Antibody variants against the cold-shock domain of human Lin-28 homolog B

The target was the cold-shock domain of human protein lin-28 homolog B: RGTGHCKWFNVRMGFGFISMINREGSPLDIPVDVFVHQSKLFMEGFRSLKEGEPVEFTFKKSSKGLESIRVTGP

The starting antibody Fv had heavy (H:) and light (L:) chains, each numbered sequentially, as was the unprefixed target: VH: EVQLVQSGAEVKKPGSSVKVSCKASGGTISFYATSWVRQAPGQGLEWMGAIFRIVDGANYAQKFQGRVTITADESTSTAYMELSSLRSEDTAVYYCARGRASSMSLLYWGQGTLVTVSS VL: NFMLTQPHSVSESPGKTVTISCTRSSGDGGVKYVQWYQQRPGSAPTTVIYENSKRFSGVPDRFSGSIDSSSNSASLTISGLKTEDEADYYCQSFDKSLLEVVFGGGTKLTVL

Backbone model:
Amino acid sequence: RGTGHCKWFNVRMGFGFISMINREGSPLDIPVDVFVHQSKLFMEGFRSLKEGEPVEFTFKKSSKGLESIRVTGP
Amino acid sequence: EVQLVQSGAEVKKPGSSVKVSCKASGGTISFYATSWVRQAPGQGLEWMGAIFRIVDGANYAQKFQGRVTITADESTSTAYMELSSLRSEDTAVYYCARGRASSMSLLYWGQGTLVTVSS
Amino acid sequence: NFMLTQPHSVSESPGKTVTISCTRSSGDGGVKYVQWYQQRPGSAPTTVIYENSKRFSGVPDRFSGSIDSSSNSASLTISGLKTEDEADYYCQSFDKSLLEVVFGGGTKLTVL
């Protein structure tokens, strides 16, 4: 339901942030931060993200903000 | 709009511990981190560590690993920093600061807590 | 693991423009996610610039931040300098691999 790029991801702490640039097929005027935990990375053997790496993902809104549910490559 | 109010100044003896509180009020912040930063007299800012709301965990600067513990109580909107085995070099103003975890920014600052370590 | 280097002091006359530099030593990635803080004597720091160039709430537009990737540096520029701008200024970024905040050593701005 969203696409964007990895902002940064810290392997030791197991989390990072995605900069979402498209939401539900519509481009965003201002990118939105989406939290990502390593347990939500569903890629070919990847349990981390590289800065700038393009991603596709589903997310939910929680009391803390936008959280990724399933993150894949394009 | 976030306000951070810290506990009052403390005088401690070498070898003891200090626990400083930081109560947040106002505004809502997504995915924030609460950092602790100290400043010795006449010196610059020194980051000690942070606690991250979403992952229920803290990360510490290597210099303080083993001596510092940062915790939070969401029910009271209060973060705590405890520094053990105090030495005279730990005399400083201790600040809490809150900002966005995505940039590790320190947008809102507490008023500071002077901790003096002397015999 | 990197350092942020700032000049120890800068001075300039009221009405003029001053630029404070913040240079990142070698490390992972370039100078990014830079914040700038102002600290007047006896007071807590306050945020001036966050995320490279965004002005924090209440900060006058004569304060601006920028990044220069070619020199691996960030800059805080204060135009129309006022005596009230006399303070210590700190740049800050973070080490992505350690997830640790790094401060510059601070710059004392004197307005003559």
């Amino acid at each position: 339901r969203g696409t964007g790029h990895c902002k940064w991801f810290n392997v030791r702490m197991g989390f990072g942030f995605i900069s979402m640039i498209n939401r539900e097929g519509s481009p965003l005027d201002i990118p939105v931060d989406v939290f990502v935990h390593q347990s939500k990375l569903f890629m070919e053997g990847f349990r981390s993200l590289k800065e700038g790496e393009p991603v596709e993902f589903t997310f939910k809104k929680s009391s803390k903000g936008l959280e990724s549910i399933r993150v894949t490559g394009p | 709009e976030v306000q951070l109010v810290q506990s009052g100044a403390e005088v401690k003896k070498p070898g003891s511990s200090v626990k400083v509180s930081c109560k947040a009020s106002g505004g809502t912040i997504s995915f924030y981190a609460t950092s602790w930063v100290r400043q010795a007299p006449g010196q610059g800012l020194e980051w000690m560590g942070a606690i991250f709301r979403i992952v229920d965990g803290a990360n510490y600067a290597q210099k303080f690993q083993g001596r510092v513990t940062i915790t939070a109580d969401e029910s009271t909107s209060t973060a705590y920093m405890e520094l053990s085995s105090l030495r005279s070099e730990d005399t400083a103003v201790y600040y809490c600061a809150r900002g966005r975890a995505s940039s590790m920014s320190l947008l809102y600052w507490g008023q500071g807590t002077l901790v003096t370590v002397s015999s | 693991n990197f350092m942020l280097t700032q000049p120890h002091s800068v001075s300039e006359s009221p009405g003029k423009t001053v630029t404070i530099s913040c240079t990142r030593s070698s490390g992972d990635g370039g100078v990014k996610y830079v914040q700038w803080y102002q600290q007047r004597p006896g007071s807590a720091p306050t945020t001036v610039i966050y995320e490279n160039s965004k002005r924090f709430s209440g900060v006058p537009d004569r304060f601006s931040g920028s990044i220069d990737s070619s020199s691996n540096s960030a800059s805080l520029t204060i135009s129309g300098l006022k005596t009230e701008d006399e303070a210590d200024y700190y740049c800050q970024s973070f080490d992505k691999s350690l997830l640790e905040v790094v401060f510059g050593g601070g710059t004392k701005l004197t307005v003559l």

None of these binders was made or assayed, and all structures and outcomes are predictions.

Round 1 combined L:L98Q and L:L99Y. In the parent, L:L98 made a backbone hydrogen bond to R12, and L:L99 lay against W8, M13 and F15. The variant ranked lower and was dropped. The glutamine kept the backbone bond, but the tyrosine shifted to the stretch from F9 to R12, and H:N59 lost its hydrogen bond to R12. Leaving the hydrophobic patch may have contributed.

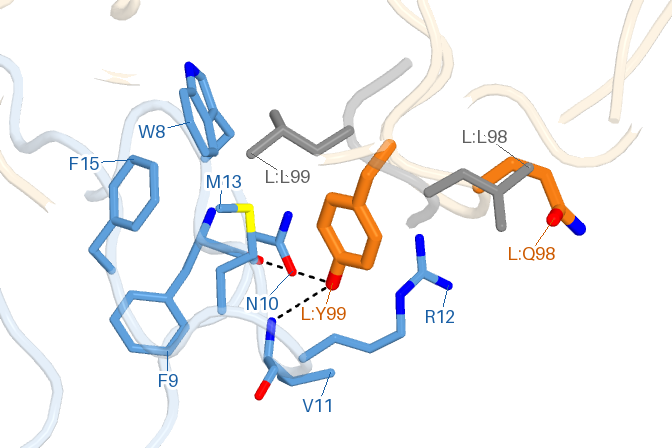
L:L99Y and L:L98Q near W8, R12, M13 and F15, with old side chains gray, new ones orange and target residues blue. In every panel, a dashed line is a polar contact in that particular model; some don't hold up in repeat predictions, and the text doesn't count them.

Round 2 paired H:V55Y, at a valine touching F15 and F35, with L:L99I, at the leucine on W8, M13 and F15. Predicted affinity was essentially unchanged, so the parent stayed. The tyrosine only grazed K64, and the isoleucine met W8 and N10. H:I54 picked up F15, perhaps compensating for the lost packing.

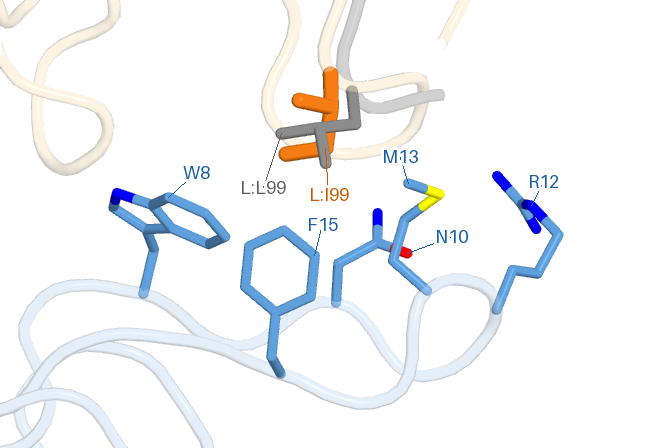
L:L99I beside W8, N10, M13 and F15.

Round 3 introduced H:F31P and L:F94M. H:F31 nestled among F17, F35 and K64 through E67, while L:F94 touched W8. The pair ranked level with the parent and was not kept. Methionine still met W8, but proline reached only F17. New bonds to K64 from H:R53 and H:D56 may have offset the missing ring.

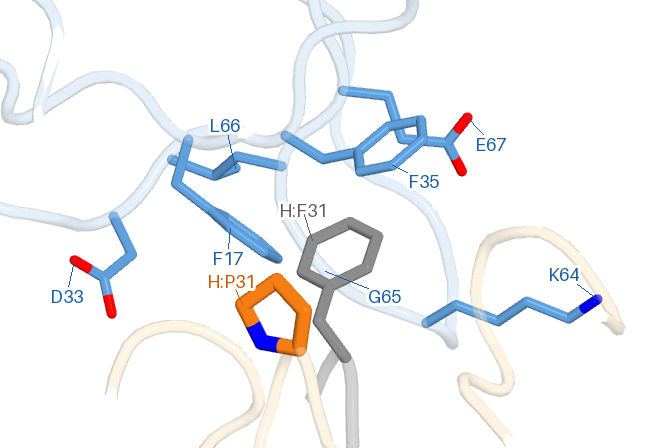
H:F31P with F17, F35 and K64 through E67.

In round 4, H:S30Y replaced a serine at the fringe of K64 and G65, and H:V55W replaced the valine on F15 and F35. The ranking hardly moved, and the parent remained. Tyrosine covered S63 through G65, and tryptophan met M13 and F15. The added bulk apparently brought no net benefit.

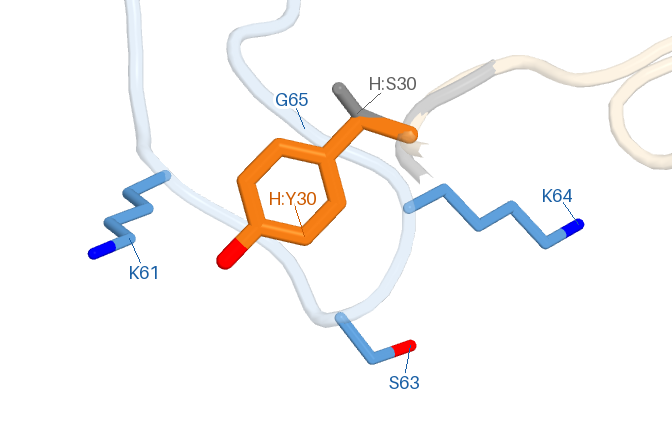
H:S30Y next to S63, K64 and G65.

Round 5 tried H:F52W, at a ring resting on M13 and F15, and L:L98E, where the backbone bonded to R12. This was a poorer predicted binder and was discarded. Glutamate formed a salt bridge with R12, but tryptophan found no stable contact, and H:N59 released R12. The larger ring may have fitted badly, or the glutamate may have competed for the arginine.

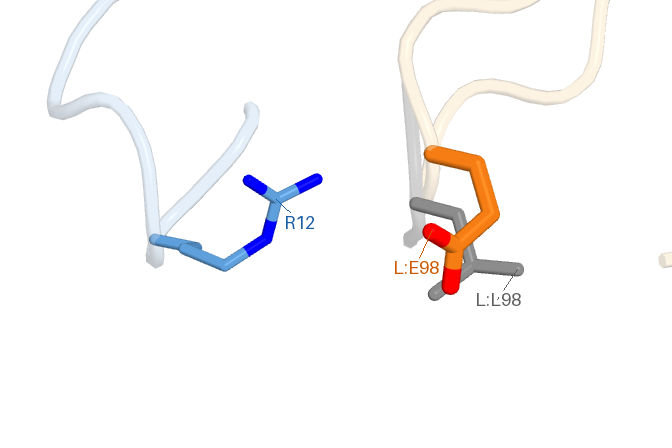
L:L98E and R12.

Round 6 added a hydroxyl to two rings through H:F31Y and H:F52Y. The first had contacted F17, F35 and K64 through E67, and the second M13 and F15. Predicted affinity was lower, and the parent stood. Both tyrosines kept most of that packing, and H:Y31 added hydrogen bonds to the G65 and L66 backbone. However, R12 traded its bonds with H:N59 and L:L98 for one with L:S97. That rearrangement, or the cost of burying polar groups, could explain the result.

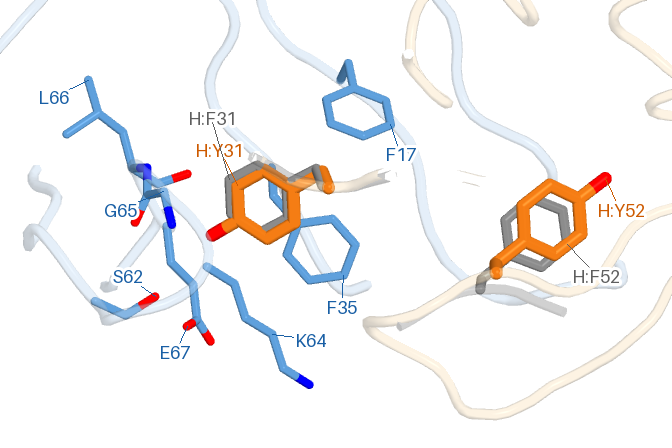
H:F31Y and H:F52Y with F17, F35, G65 and L66.

Round 7 made H:I54V and L:S97D. The isoleucine had touched F35 and K64, and the serine had made a backbone hydrogen bond to N10. The variant ranked slightly higher and became the parent. Valine sat against F15 and F35, while aspartate preserved the N10 bond. A compact aliphatic group may suit those two rings, although the added negative charge could also have helped.

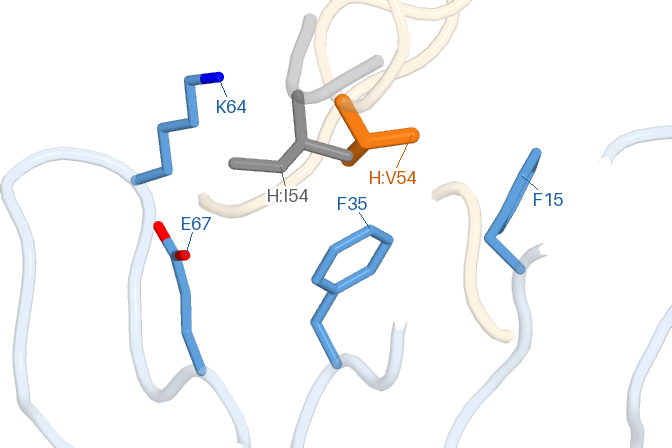
H:I54V among F15, F35 and K64.

Round 8 combined H:F31P, removing the ring between F17, F35 and the K64 segment, with H:A101L, at an alanine touching F17. It ranked about the same as the new parent and was set aside. Proline again touched only F17, while leucine spanned F15 and F17, possibly recovering some hydrophobic burial.

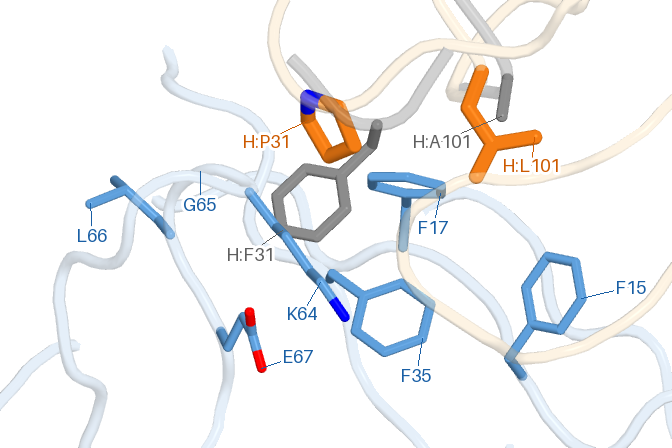
H:F31P and H:A101L near F15, F17 and F35.

In round 9, H:F52V shrank the residue on M13 and F15, and H:R53I replaced an arginine that only brushed S63 and K64. Predicted affinity held steady, and neither mutation was retained. Valine kept F15, and isoleucine skimmed K64, suggesting that neither the ring nor the charge was essential.

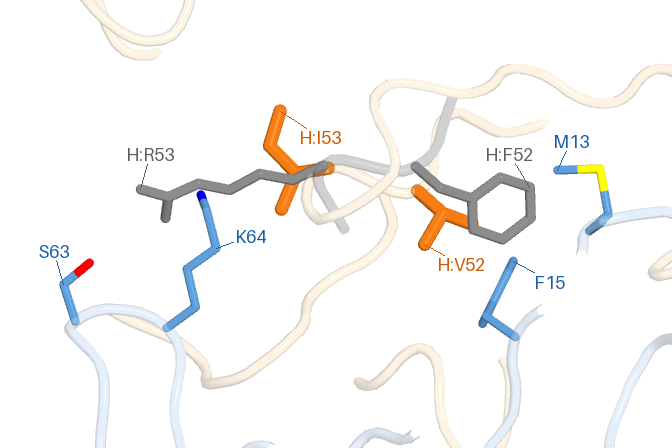
H:F52V and H:R53I with M13, F15, S63 and K64.

Round 10 introduced H:S30E and H:N59D. The serine had hydrogen-bonded to the K64 backbone, and the asparagine to R12. The result was a slightly better predicted binder, which became the parent. Glutamate lay along K64 and G65, and aspartate formed a salt bridge with R12 while touching M13. Giving the arginine a charged partner was a plausible source of the gain, though neither mutation was tried alone.

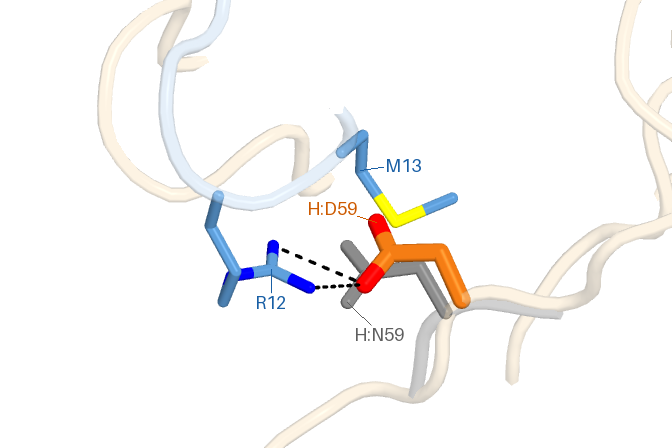
H:N59D beside R12 and M13.

Round 11 joined H:Y32D, at a tyrosine without lasting target contact, to L:K96T, at a lysine that touched W8 and E51 and made a backbone bond to N10. Predicted affinity was higher, and both mutations were carried forward. Threonine kept W8 and N10, and the aspartate stayed off the target. Its neighbor H:F31 gained D33 and V34 while losing E67. That heavy-chain loop may have settled differently, but the contacts did not clearly explain the gain.

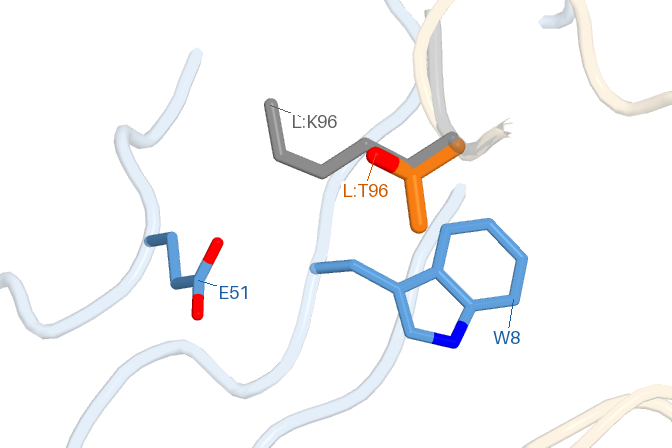
L:K96T with W8 and E51.

Round 12 tested L:K32Y, at a lysine salt-bridged to E51, and L:T96S, at the threonine contacting W8 and N10. The variant ranked alongside the parent, which was retained. Serine kept both contacts, whereas tyrosine made none that persisted. L:V31 engaged W8 and E51, perhaps making up for the salt bridge.

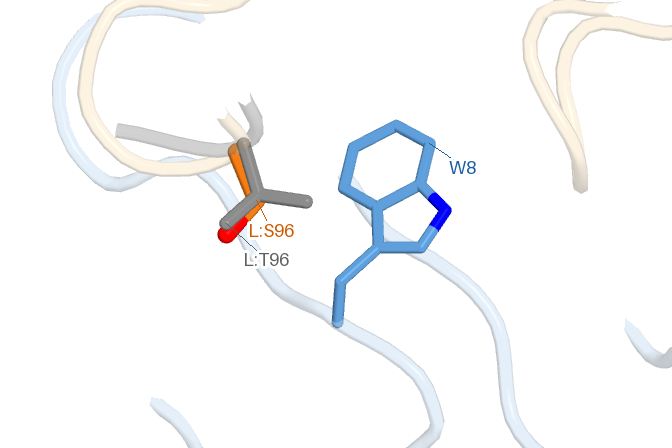
L:T96S next to W8.

Round 13 combined H:D59M with L:L98E. The aspartate had paired with R12 and touched M13, and the leucine had bonded to R12 through the backbone. The variant ranked worse and was rejected. Glutamate kept just the backbone bond, and methionine had no consistent partner. Losing the R12 salt bridge was a likely cause, although L:L98E had also been part of the decline in round 5.

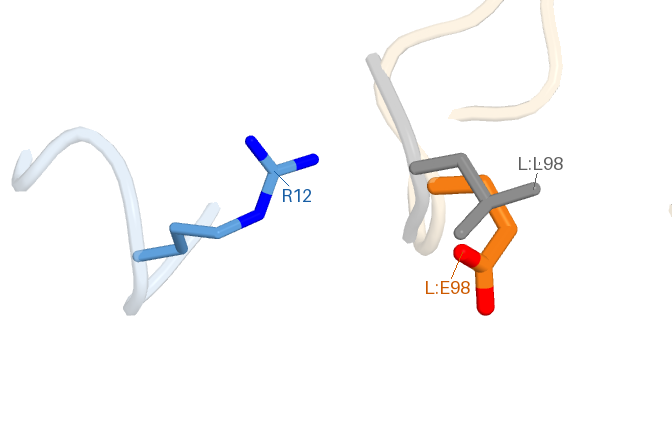
L:L98E near R12.

Round 14 paired H:F31P with H:D59N. The ring had contacted F17, D33 through F35 and K64 through L66, and the aspartate R12 and M13. Predicted affinity was lower, leaving the parent in place. Proline retained only F17, and asparagine reduced the salt bridge to a hydrogen bond. Since proline had been tolerated twice, the lost charge was a reasonable suspect, but the ring may have mattered more in this parent.

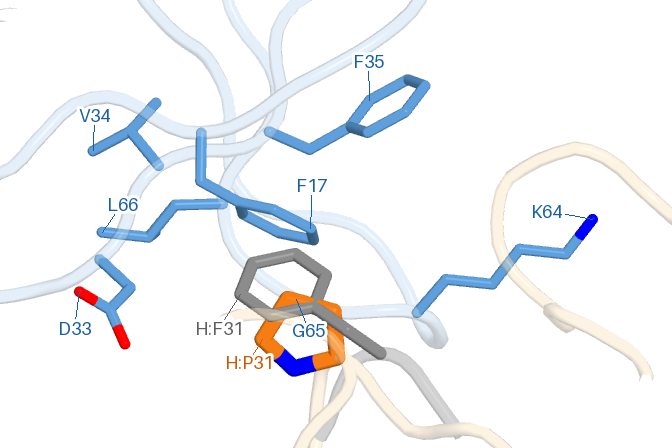
H:F31P with F17, D33 through F35 and K64 through L66.

Round 15 made H:R53D and H:R100Y. The first arginine had hydrogen-bonded to S63 and K64, and the second had formed a salt bridge with D33. The rank was little changed, and the parent was kept. Aspartate preserved the packing and backbone bond at K64, while tyrosine did not engage the target. Neither positive charge appeared indispensable.

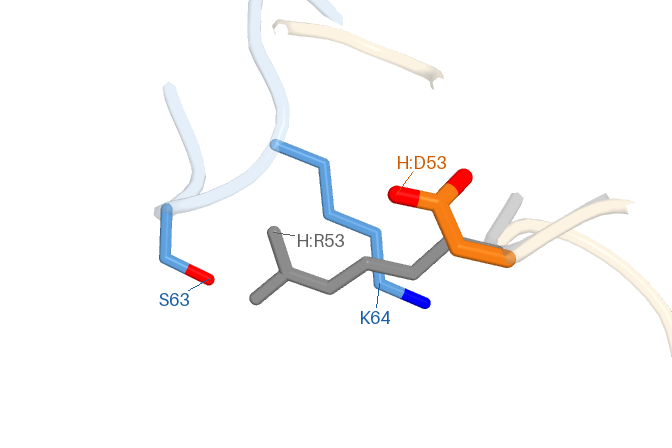
H:R53D beside S63 and K64.

The best design came from round 11 and ranked far higher than the start. It carried H:S30E, H:Y32D, H:I54V, H:N59D, L:K96T and L:S97D: VH: EVQLVQSGAEVKKPGSSVKVSCKASGGTIEFDATSWVRQAPGQGLEWMGAIFRVVDGADYAQKFQGRVTITADESTSTAYMELSSLRSEDTAVYYCARGRASSMSLLYWGQGTLVTVSS VL: NFMLTQPHSVSESPGKTVTISCTRSSGDGGVKYVQWYQQRPGSAPTTVIYENSKRFSGVPDRFSGSIDSSSNSASLTISGLKTEDEADYYCQSFDTDLLEVVFGGGTKLTVL

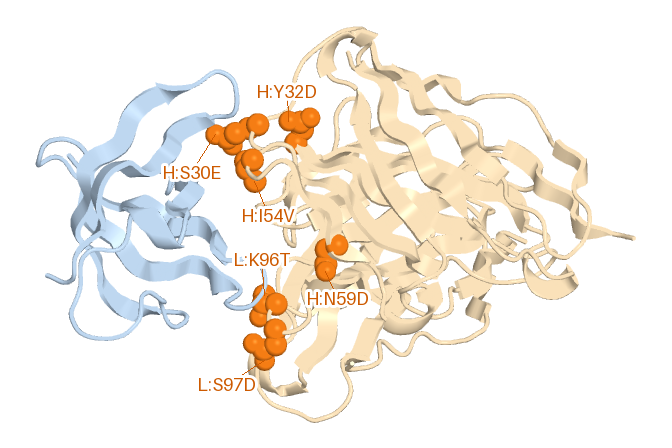
The whole final complex, with the target pale blue, the binder pale orange and side chains that differ from the start as orange spheres.

Overall, the predictions favored hydrophobic cover for the target's aromatic strand residues. H:F31 lay on F17 and F35, H:V54 and H:V55 on F15 and F35, and L:L99 on W8, M13 and F15. Around this core, they favored aspartate at H:59 opposite R12, a small polar residue at L:96, and backbone hydrogen bonds from L:96 through L:98 to N10 and R12. Every accepted pair added an acidic residue, though no single mutation's contribution was isolated. The salt bridges to D33 and E51 seemed replaceable.

The predictions disfavored variants that removed the charge from H:D59, put tyrosine or tryptophan at H:52, put tyrosine at H:31 or L:99, or replaced L:L98 with glutamine or glutamate. Each of these warnings rested on paired mutations, but no variant that introduced a larger aromatic side chain ranked higher than its parent.